User: The target is a UPF0033 domain-containing protein.

Target sequence: MSPIEISCIGETCITEHIVKFRNAYNKAKPGEIFILVGDNELGKKEILKAAEFMGIEIVEIKDSNNQWTIKFRKG

Starting antibody Fv, with heavy (HC) and light (LC) chains each numbered sequentially: VH: EVQLQQSGAELVRAGSSVKMSCKASGYTFTDHEMNWVKQRPGQGLEWIGYIDPRSGGAKYNEKFKGKTTLTVDKSSSTAYMQLRSLTSEDSAVYFCARMMIIYYALWLDYWGQGTTLTVSS VL: DIQMTQTTSSLSASLGDRVTISCRASQDIYNDVNWYQQKPDGTVSLLIYYTSKLYSGVPSRFSGSGSGTDYSLTISNLEQEDIATYFCQQLNDLPITFGGGTKLEIK

Modelled complex:
């Protein structure tokens, strides 16, 4: 079963990043992996701050070709 | 103290355009997205869109695409909303409202006083 | 789009009363509900964010509750200054949407 993956590519506004992060988190079941992909560094930073505050496990962070991928696990 | 001061009431003819302003003070303008909200008489609130003052990137409610353009002037800490091809349905009070983001939570913590637009035929 | 419904458009109550204003979402919004007050002069201010968190400077007689699709704002010990229209608002998904408002009047 493929994990939930949500794209923030092309989004410049921080609000959109946070909304998409929360939506991915809410759709994931406990223990599942969910993934966000984007190209805005401030958006990435704010998503990571939100995840840390919520105590959400960050499994992997990859940066390549002006894009980032963050893999999370819903506990 | 955070304040959002909006421009004065407008009386304009149908078919024309109008540009209204929202001047921010008491905070770092570029740290917060600015929202615009429409309220027709006796009706509820409709979100128009928001703009990120850092990039000038805007996100619009699909209902208002083609009707509105959101812009900012960072040097004067002022957000603008232009409405085009005005009709009587555009007669409303328009608010600007600051977006607050704390970790995962989002809300509109400070609102301008509103700008009343009256569109005459 | 997520619809927010406040079925009670107006409400009359007496000073000192406890009133509850209801708001229903068309789908689960995961507690992403804020409440706003609009005074008769048109002034809008935030009361409650994220279902139940009281915004700074707001009197403690205001409270919020709910989950899933059903949310409410409660005003205990109603005061004259509470004459206003109250709006719920979701930010679980874009576009941001508001309830139709509940106008509160004193008998």
């Amino acid at each position: 079963m493929s994990p939930i993956e949500i794209s923030c590519i092309g989004e410049t506004c921080i609000t959109e990043h946070i909304v998409k992060f929360r939506n991915a988190y809410n759709k994931a079941k406990p223990g599942e992996i969910f993934i966000l992909v984007g190209d805005n560094e401030l958006g990435k930073k704010e998503i990571l701050k939100a995840a840390e505050f919520m105590g959400i496990e960050i499994v992997e962070i990859k940066d390549s070709n002006n894009q980032w991928t963050i893999k999370f696990r819903k506990g | 103290e955070v304040q959002l001061q909006q421009s004065g009431a407008e009386l304009v003819r149908a078919g024309s355009s109008v540009k209204m302003s929202c001047k921010a003070s008491g905070y770092t303008f570029t740290d917060h997205e600015m929202n615009w909200v429409k309220q027709r008489p006796g009706q509820g609130l409709e979100w128009i869109g928001y703009i990120d003052p850092r990039s000038g990137g805007a996100k619009y409610n699909e209902k208002f695409k083609g009707k509105t353009t959101l812009t900012v002037d960072k040097s004067s800490s002022t957000a603008y909303m232009q409405l085009r091809s005005l009709t009587s349905e555009d007669s409303a009070v328009y608010f600007c409202a600051r977006m607050m983001i704390i970790y995962y939570a989002l809300w509109l913590d400070y609102w301008g006083q509103g700008t009343t637009l009256t569109v005459s035929s | 789009d997520i619809q927010m419904t406040q079925t009670t458009s107006s409400l009359s109550a007496s000073l000192g009363d406890r009133v509850t204003i209801s708001c229903r979402a068309s789908q689960d919004i995961y507690n992403d509900v804020n409440w706003y007050q609009q005074k008769p002069d048109g002034t809008v201010s935030l009361l409650i964010y994220y279902t139940s968190k009281l915004y700074s400077g707001v009197p403690s007689r205001f409270s919020g509750s709910g989950s899933g699709t059903d949310y409410s704002l409660t005003i205990s010990n109603l005061e004259q200054e509470d004459i206003a229209t109250y709006f719920c608002q979701q930010l679980n998904d874009l576009p941001i949407t508001f309830g139709g408002g509940t106008k509160l009047e004193i008998k």

All structures and binding changes discussed here are computed predictions rather than measurements.

What does HC Leu106 to Met do?

Model: It is predicted to be neutral and is not kept. In CDR-H3, either side chain rests against target Thr15 and Ile18, as suits two hydrophobic residues of similar size.

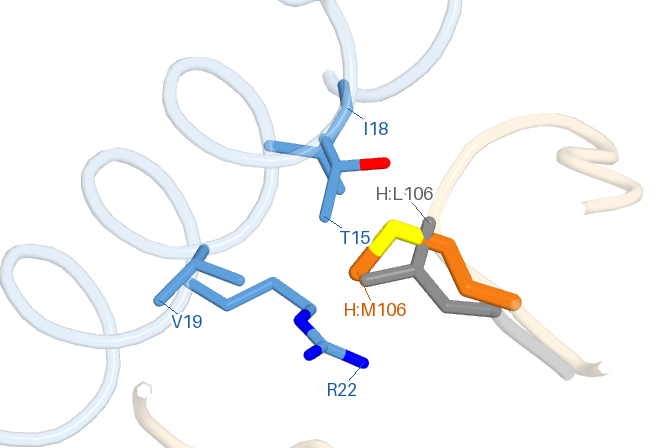
HC Leu106 to Met, with the old side chain gray, the new one orange, and target Thr15, Ile18, Val19 and Arg22 blue. Throughout, dashed lines are the polar contacts of just the one model drawn; the text counts only contacts that most of the models share.

User: And HC Tyr103 to Val?

Model: That is a predicted loss. This CDR-H3 tyrosine lies against target Lys49 and Phe53. Valine keeps Phe53 but trades Lys49 for Ala50, and probably covers this helical surface less well.

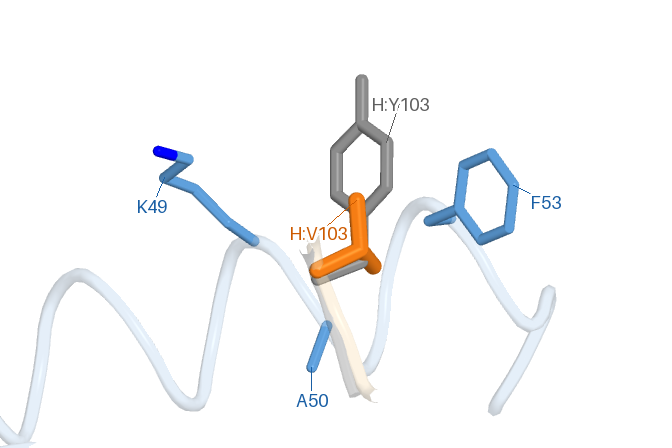
HC Tyr103 to Val beside target Lys49, Ala50 and Phe53.

User: What about HC Tyr103 to Phe with HC Leu106 to Pro?

Model: The pair is predicted to be deleterious. Phenylalanine retains target Phe53 but not Lys49, while proline leaves target Thr15 and Ile18 for Arg22. Proline may also distort the loop, but either edit could be responsible.

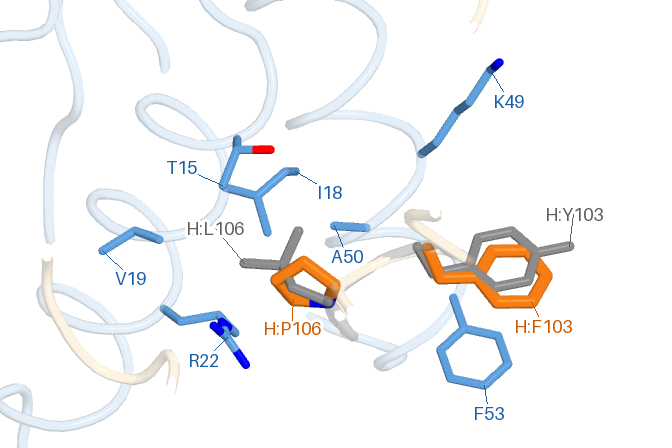
HC Tyr103 to Phe and Leu106 to Pro near target Thr15, Ile18, Arg22, Lys49 and Phe53.

User: HC Ile101 to Glu with HC Tyr104 to Leu?

Model: A loss is predicted. Isoleucine's hydrophobic contact with target Ile14 gives way to a negative charge near target Glu46, which likely repels it. Further along CDR-H3, leucine preserves the backbone hydrogen bond to target Arg22 but exchanges Phe53 for Phe21 and Ala50. The two effects cannot be separated.

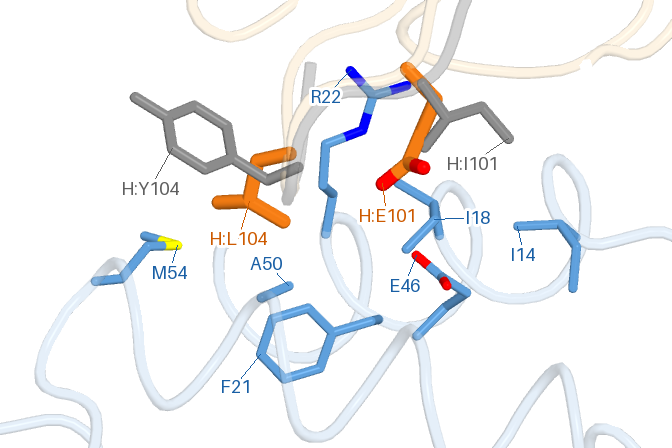
HC Ile101 to Glu and Tyr104 to Leu near target Ile14, Phe21, Arg22, Glu46 and Ala50.

User: How does HC Glu33 to Lys with LC Asp93 to Ser fare?

Model: It is predicted to be strongly deleterious. In CDR-H1, the glutamate hydrogen-bonds to the backbone of target Ile14 and Thr15 and to the Thr15 side chain, whereas the CDR-L3 aspartate only grazes target Val19 and Asn23. The variant cannot be placed reliably, so its contacts are unknown, but lysine cannot accept hydrogen bonds as glutamate does.

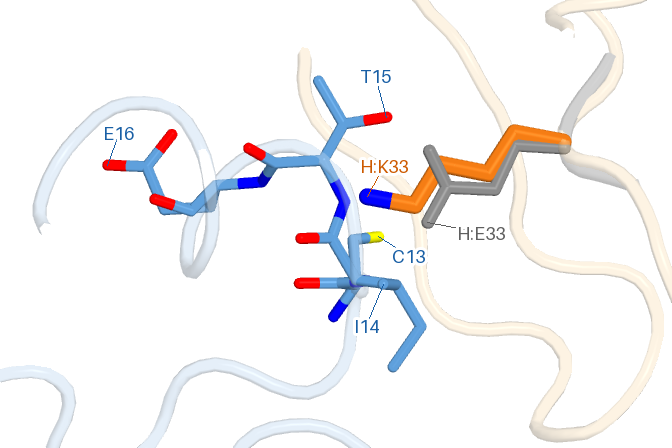
HC Glu33 to Lys, laid onto the earlier design's pose, beside target Cys13, Ile14, Thr15 and Glu16.

User: And HC Glu33 to Thr with LC Asp93 to Ala?

Model: This brings a large predicted loss. Threonine touches target Thr15 without any of glutamate's hydrogen bonds, and alanine makes no stable contact. HC Lys59 also shifts its salt bridge from target Glu16 to Glu11. The missing hydrogen bonds are a plausible cause, though neither edit is tested alone.

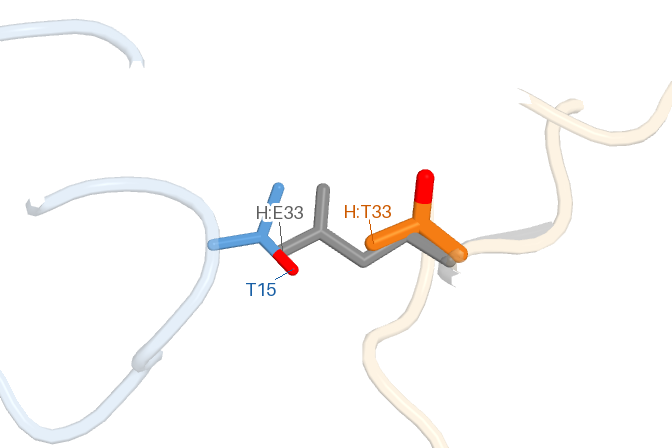
HC Glu33 to Thr beside target Thr15, with the old binder laid onto the new pose.

User: HC Ser55 to Thr with HC Tyr104 to Ile?

Model: The predicted effect is neutral. At HC 55, in CDR-H2, either residue just brushes target Thr12. Isoleucine keeps the backbone bond to target Arg22 and contact with Arg22 and Met54, swapping Phe53 for Ala50. A ring seems optional at HC 104.

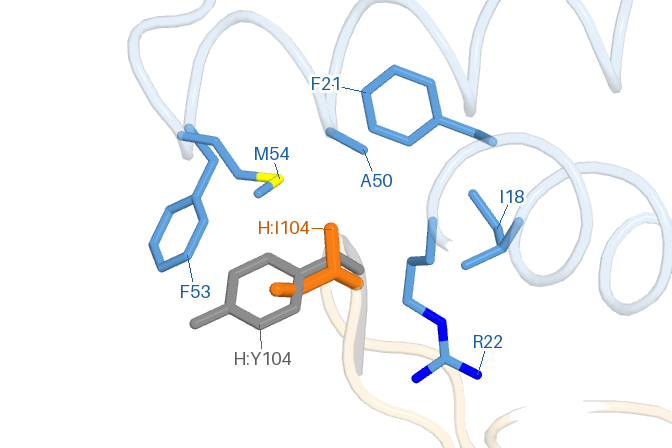
HC Tyr104 to Ile near target Arg22, Ala50, Phe53 and Met54.

User: What about HC Glu33 to Asn with HC Met99 to Asn?

Model: The variant is predicted to be strongly deleterious. Both original residues meet target Thr15, glutamate through hydrogen bonds and the CDR-H3 methionine through packing. The shorter asparagines may not reach, but there is no dependable structure to confirm that.

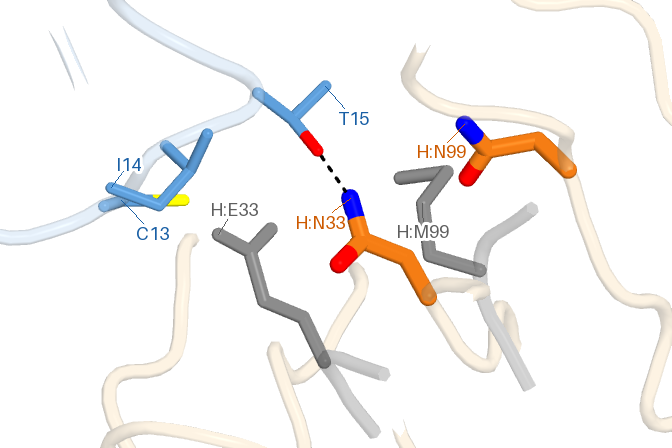
HC Glu33 to Asn and Met99 to Asn near target Cys13, Ile14 and Thr15.

User: LC Asp32 to Tyr?

Model: It is predicted to be beneficial, giving a new best design so far. This CDR-L1 position gives up a salt bridge with target Arg22 and packs against it instead, while LC Asn92 gains a backbone hydrogen bond to the same arginine. Aromatic rings pair well with arginine's flat charged group, which, together with the new bond, may outweigh the lost bridge.

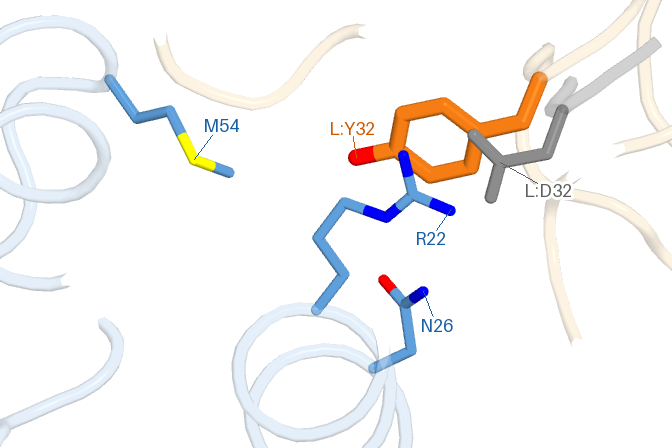
LC Asp32 to Tyr near target Arg22, Asn26 and Met54.

User: HC Ile101 to Leu with HC Tyr104 to His?

Model: Together they give a predicted gain, and both carry forward. HC 101 moves from target Ile14 to Ile18 and Glu46, without bringing a negative charge. Histidine preserves tyrosine's contacts with target Arg22, Phe53 and Met54, and HC Ser55 settles against target Thr12. Improved packing may explain the gain, but neither edit can take sole credit.

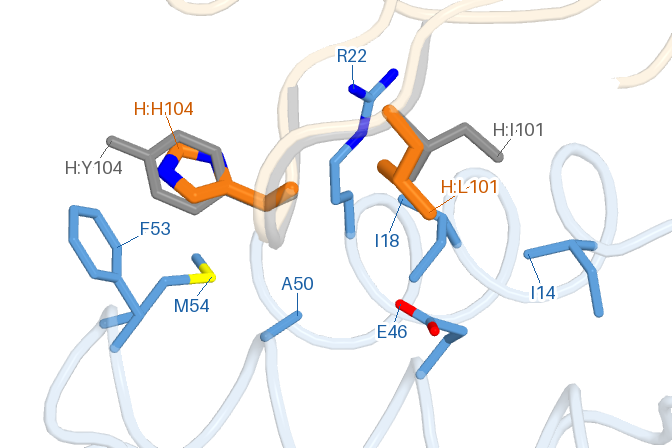
HC Ile101 to Leu and Tyr104 to His near target Ile14, Ile18, Arg22, Glu46, Phe53 and Met54.

User: How about HC Glu33 to Asp with HC His104 to Pro?

Model: A large loss is predicted. Aspartate still hydrogen-bonds to target Thr15 but misses the Ile14 and Thr15 backbone, although HC Asp52 picks up a bond to Ile14. Proline keeps the backbone bond to target Arg22 but packs only against Met54. Charge alone may be insufficient at HC 33, though proline could share the blame.

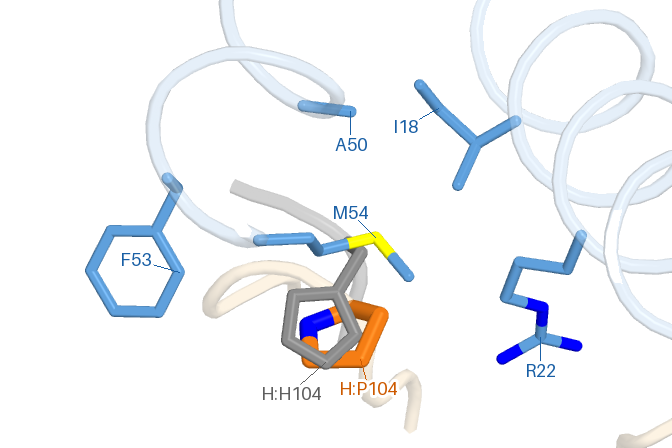
HC His104 to Pro near target Arg22, Phe53 and Met54.

User: HC Ile102 to Asp with HC Trp107 to Tyr?

Model: This pair is predicted to be beneficial and joins the best design so far. Neither CDR-H3 position touches the target consistently, before or after, and HC His104 stops packing against target Arg22. The contacts do not explain the gain.

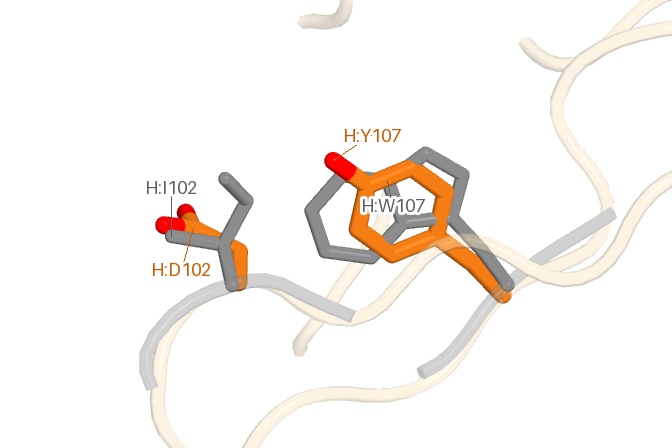
HC Ile102 to Asp and Trp107 to Tyr, with no target residue close enough to draw.

User: HC Arg54 to Asp?

Model: Essentially no change is predicted. The CDR-H2 arginine leans on target Leu42 and aspartate does not, suggesting that this contact contributes little.

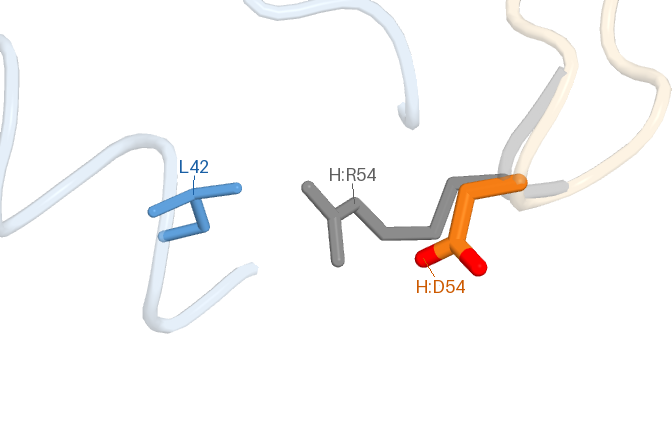
HC Arg54 to Asp near target Leu42.

User: What does HC Lys59 to Arg do?

Model: It is predicted to be neutral, so lysine stays. Both positive side chains reach from CDR-H2 to lie against target Glu16 and form a salt bridge with it.

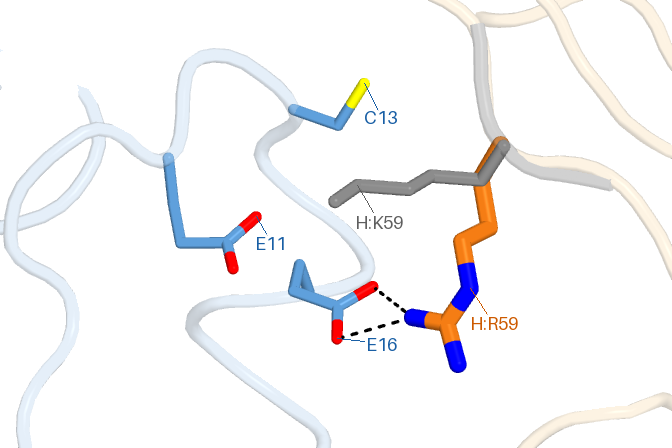
HC Lys59 to Arg near target Glu11, Cys13 and Glu16.

User: HC Tyr103 to Trp with HC Ala105 to Trp?

Model: Neither gain nor loss is predicted. Tryptophan at HC 103 covers target Lys49 and Phe53 as tyrosine does. At HC 105, where alanine skims target Arg22, tryptophan reaches Phe53. The extra bulk appears to fit without a net benefit.

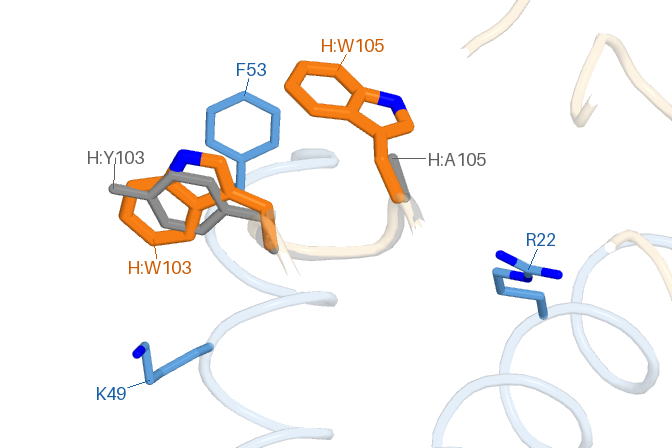
HC Tyr103 to Trp and Ala105 to Trp near target Arg22, Lys49 and Phe53.

User: And HC Asp52 to Gly with HC Arg54 to Ala?

Model: The prediction is neutral. Aspartate only grazes target Thr12 and Cys13, and glycine still brushes Cys13. Alanine loses target Leu42, while HC Glu33 regains contact with Cys13. Both CDR-H2 side chains seem dispensable.

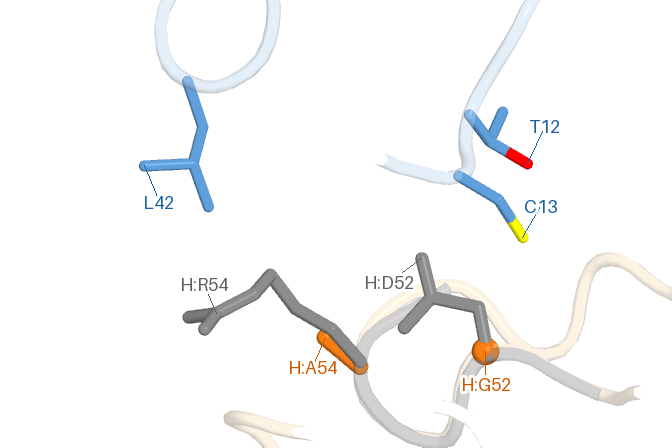
HC Asp52 to Gly and Arg54 to Ala near target Thr12, Cys13 and Leu42.

User: HC Arg54 to Leu?

Model: This edit is also predicted to be neutral. Leucine is a chemical match for target Leu42 but hardly reaches it.

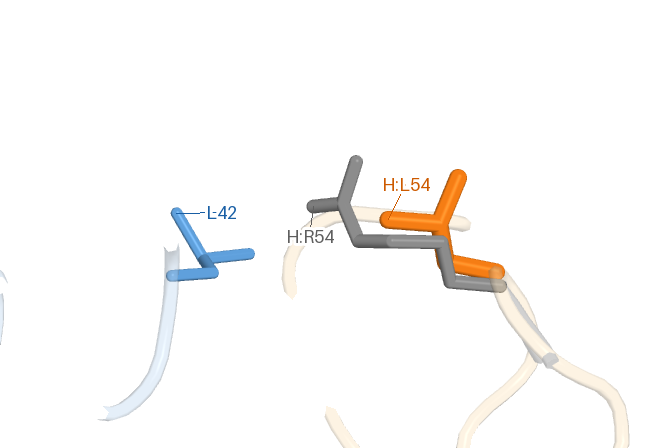
HC Arg54 to Leu near target Leu42.

User: What about HC Asp52 to Glu with HC Leu106 to Trp?

Model: They are predicted to be strongly deleterious. The new glutamate lies against target Cys13 and Ile14 and bonds to the Ile14 backbone, while tryptophan adds target Val19 and Arg22 to leucine's contacts. However, HC Glu33 loses its bond to target Ile14, HC Ser55 its bond to Thr12, and HC Met99 its contact with Thr15. One or both larger residues may displace interactions worth more than those they add.

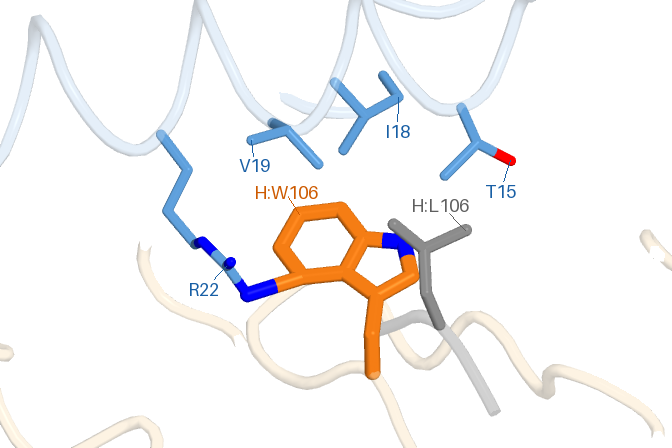
HC Leu106 to Trp near target Thr15, Ile18, Val19 and Arg22.

User: Which design is best overall?

Model: The one combining LC Asp32 to Tyr with HC Ile101 to Leu, Ile102 to Asp, Tyr104 to His and Trp107 to Tyr. It shows a large predicted gain over the start, and its interface is modelled with confidence.

Final design: VH: EVQLQQSGAELVRAGSSVKMSCKASGYTFTDHEMNWVKQRPGQGLEWIGYIDPRSGGAKYNEKFKGKTTLTVDKSSSTAYMQLRSLTSEDSAVYFCARMMLDYHALYLDYWGQGTTLTVSS VL: DIQMTQTTSSLSASLGDRVTISCRASQDIYNYVNWYQQKPDGTVSLLIYYTSKLYSGVPSRFSGSGSGTDYSLTISNLEQEDIATYFCQQLNDLPITFGGGTKLEIK

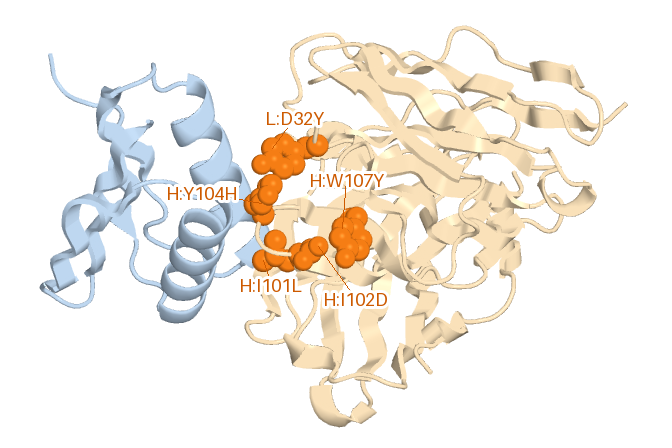
The final complex, with the target pale blue, the binder pale orange and side chains that differ from the start as orange spheres.

User: What does this target want from a binder?

Model: The predictions favor glutamate at HC 33, hydrogen-bonded to target Ile14 and Thr15. Every variant replacing it shows a large predicted loss, although each carries a second edit. They also favor tyrosine at LC 32 against target Arg22, which is further held by backbone bonds from HC 104, LC Leu91 and LC Asn92.

Along the target's helices, the preferred designs have medium-sized hydrophobic residues at HC 99, 101 and 106, and a large aromatic at HC 103 spanning target Lys49 and Phe53. Lysine or arginine at HC 59 serves target Glu16, while HC 54 tolerates varied chemistry. HC Asp102 and Tyr107 are favored as a pair, for unclear reasons.

With the caution that these come from paired edits, the predictions argue against a negative charge near target Glu46, proline at HC 104 or 106, and added bulk that disturbs the contacts around target Ile14 and Thr15.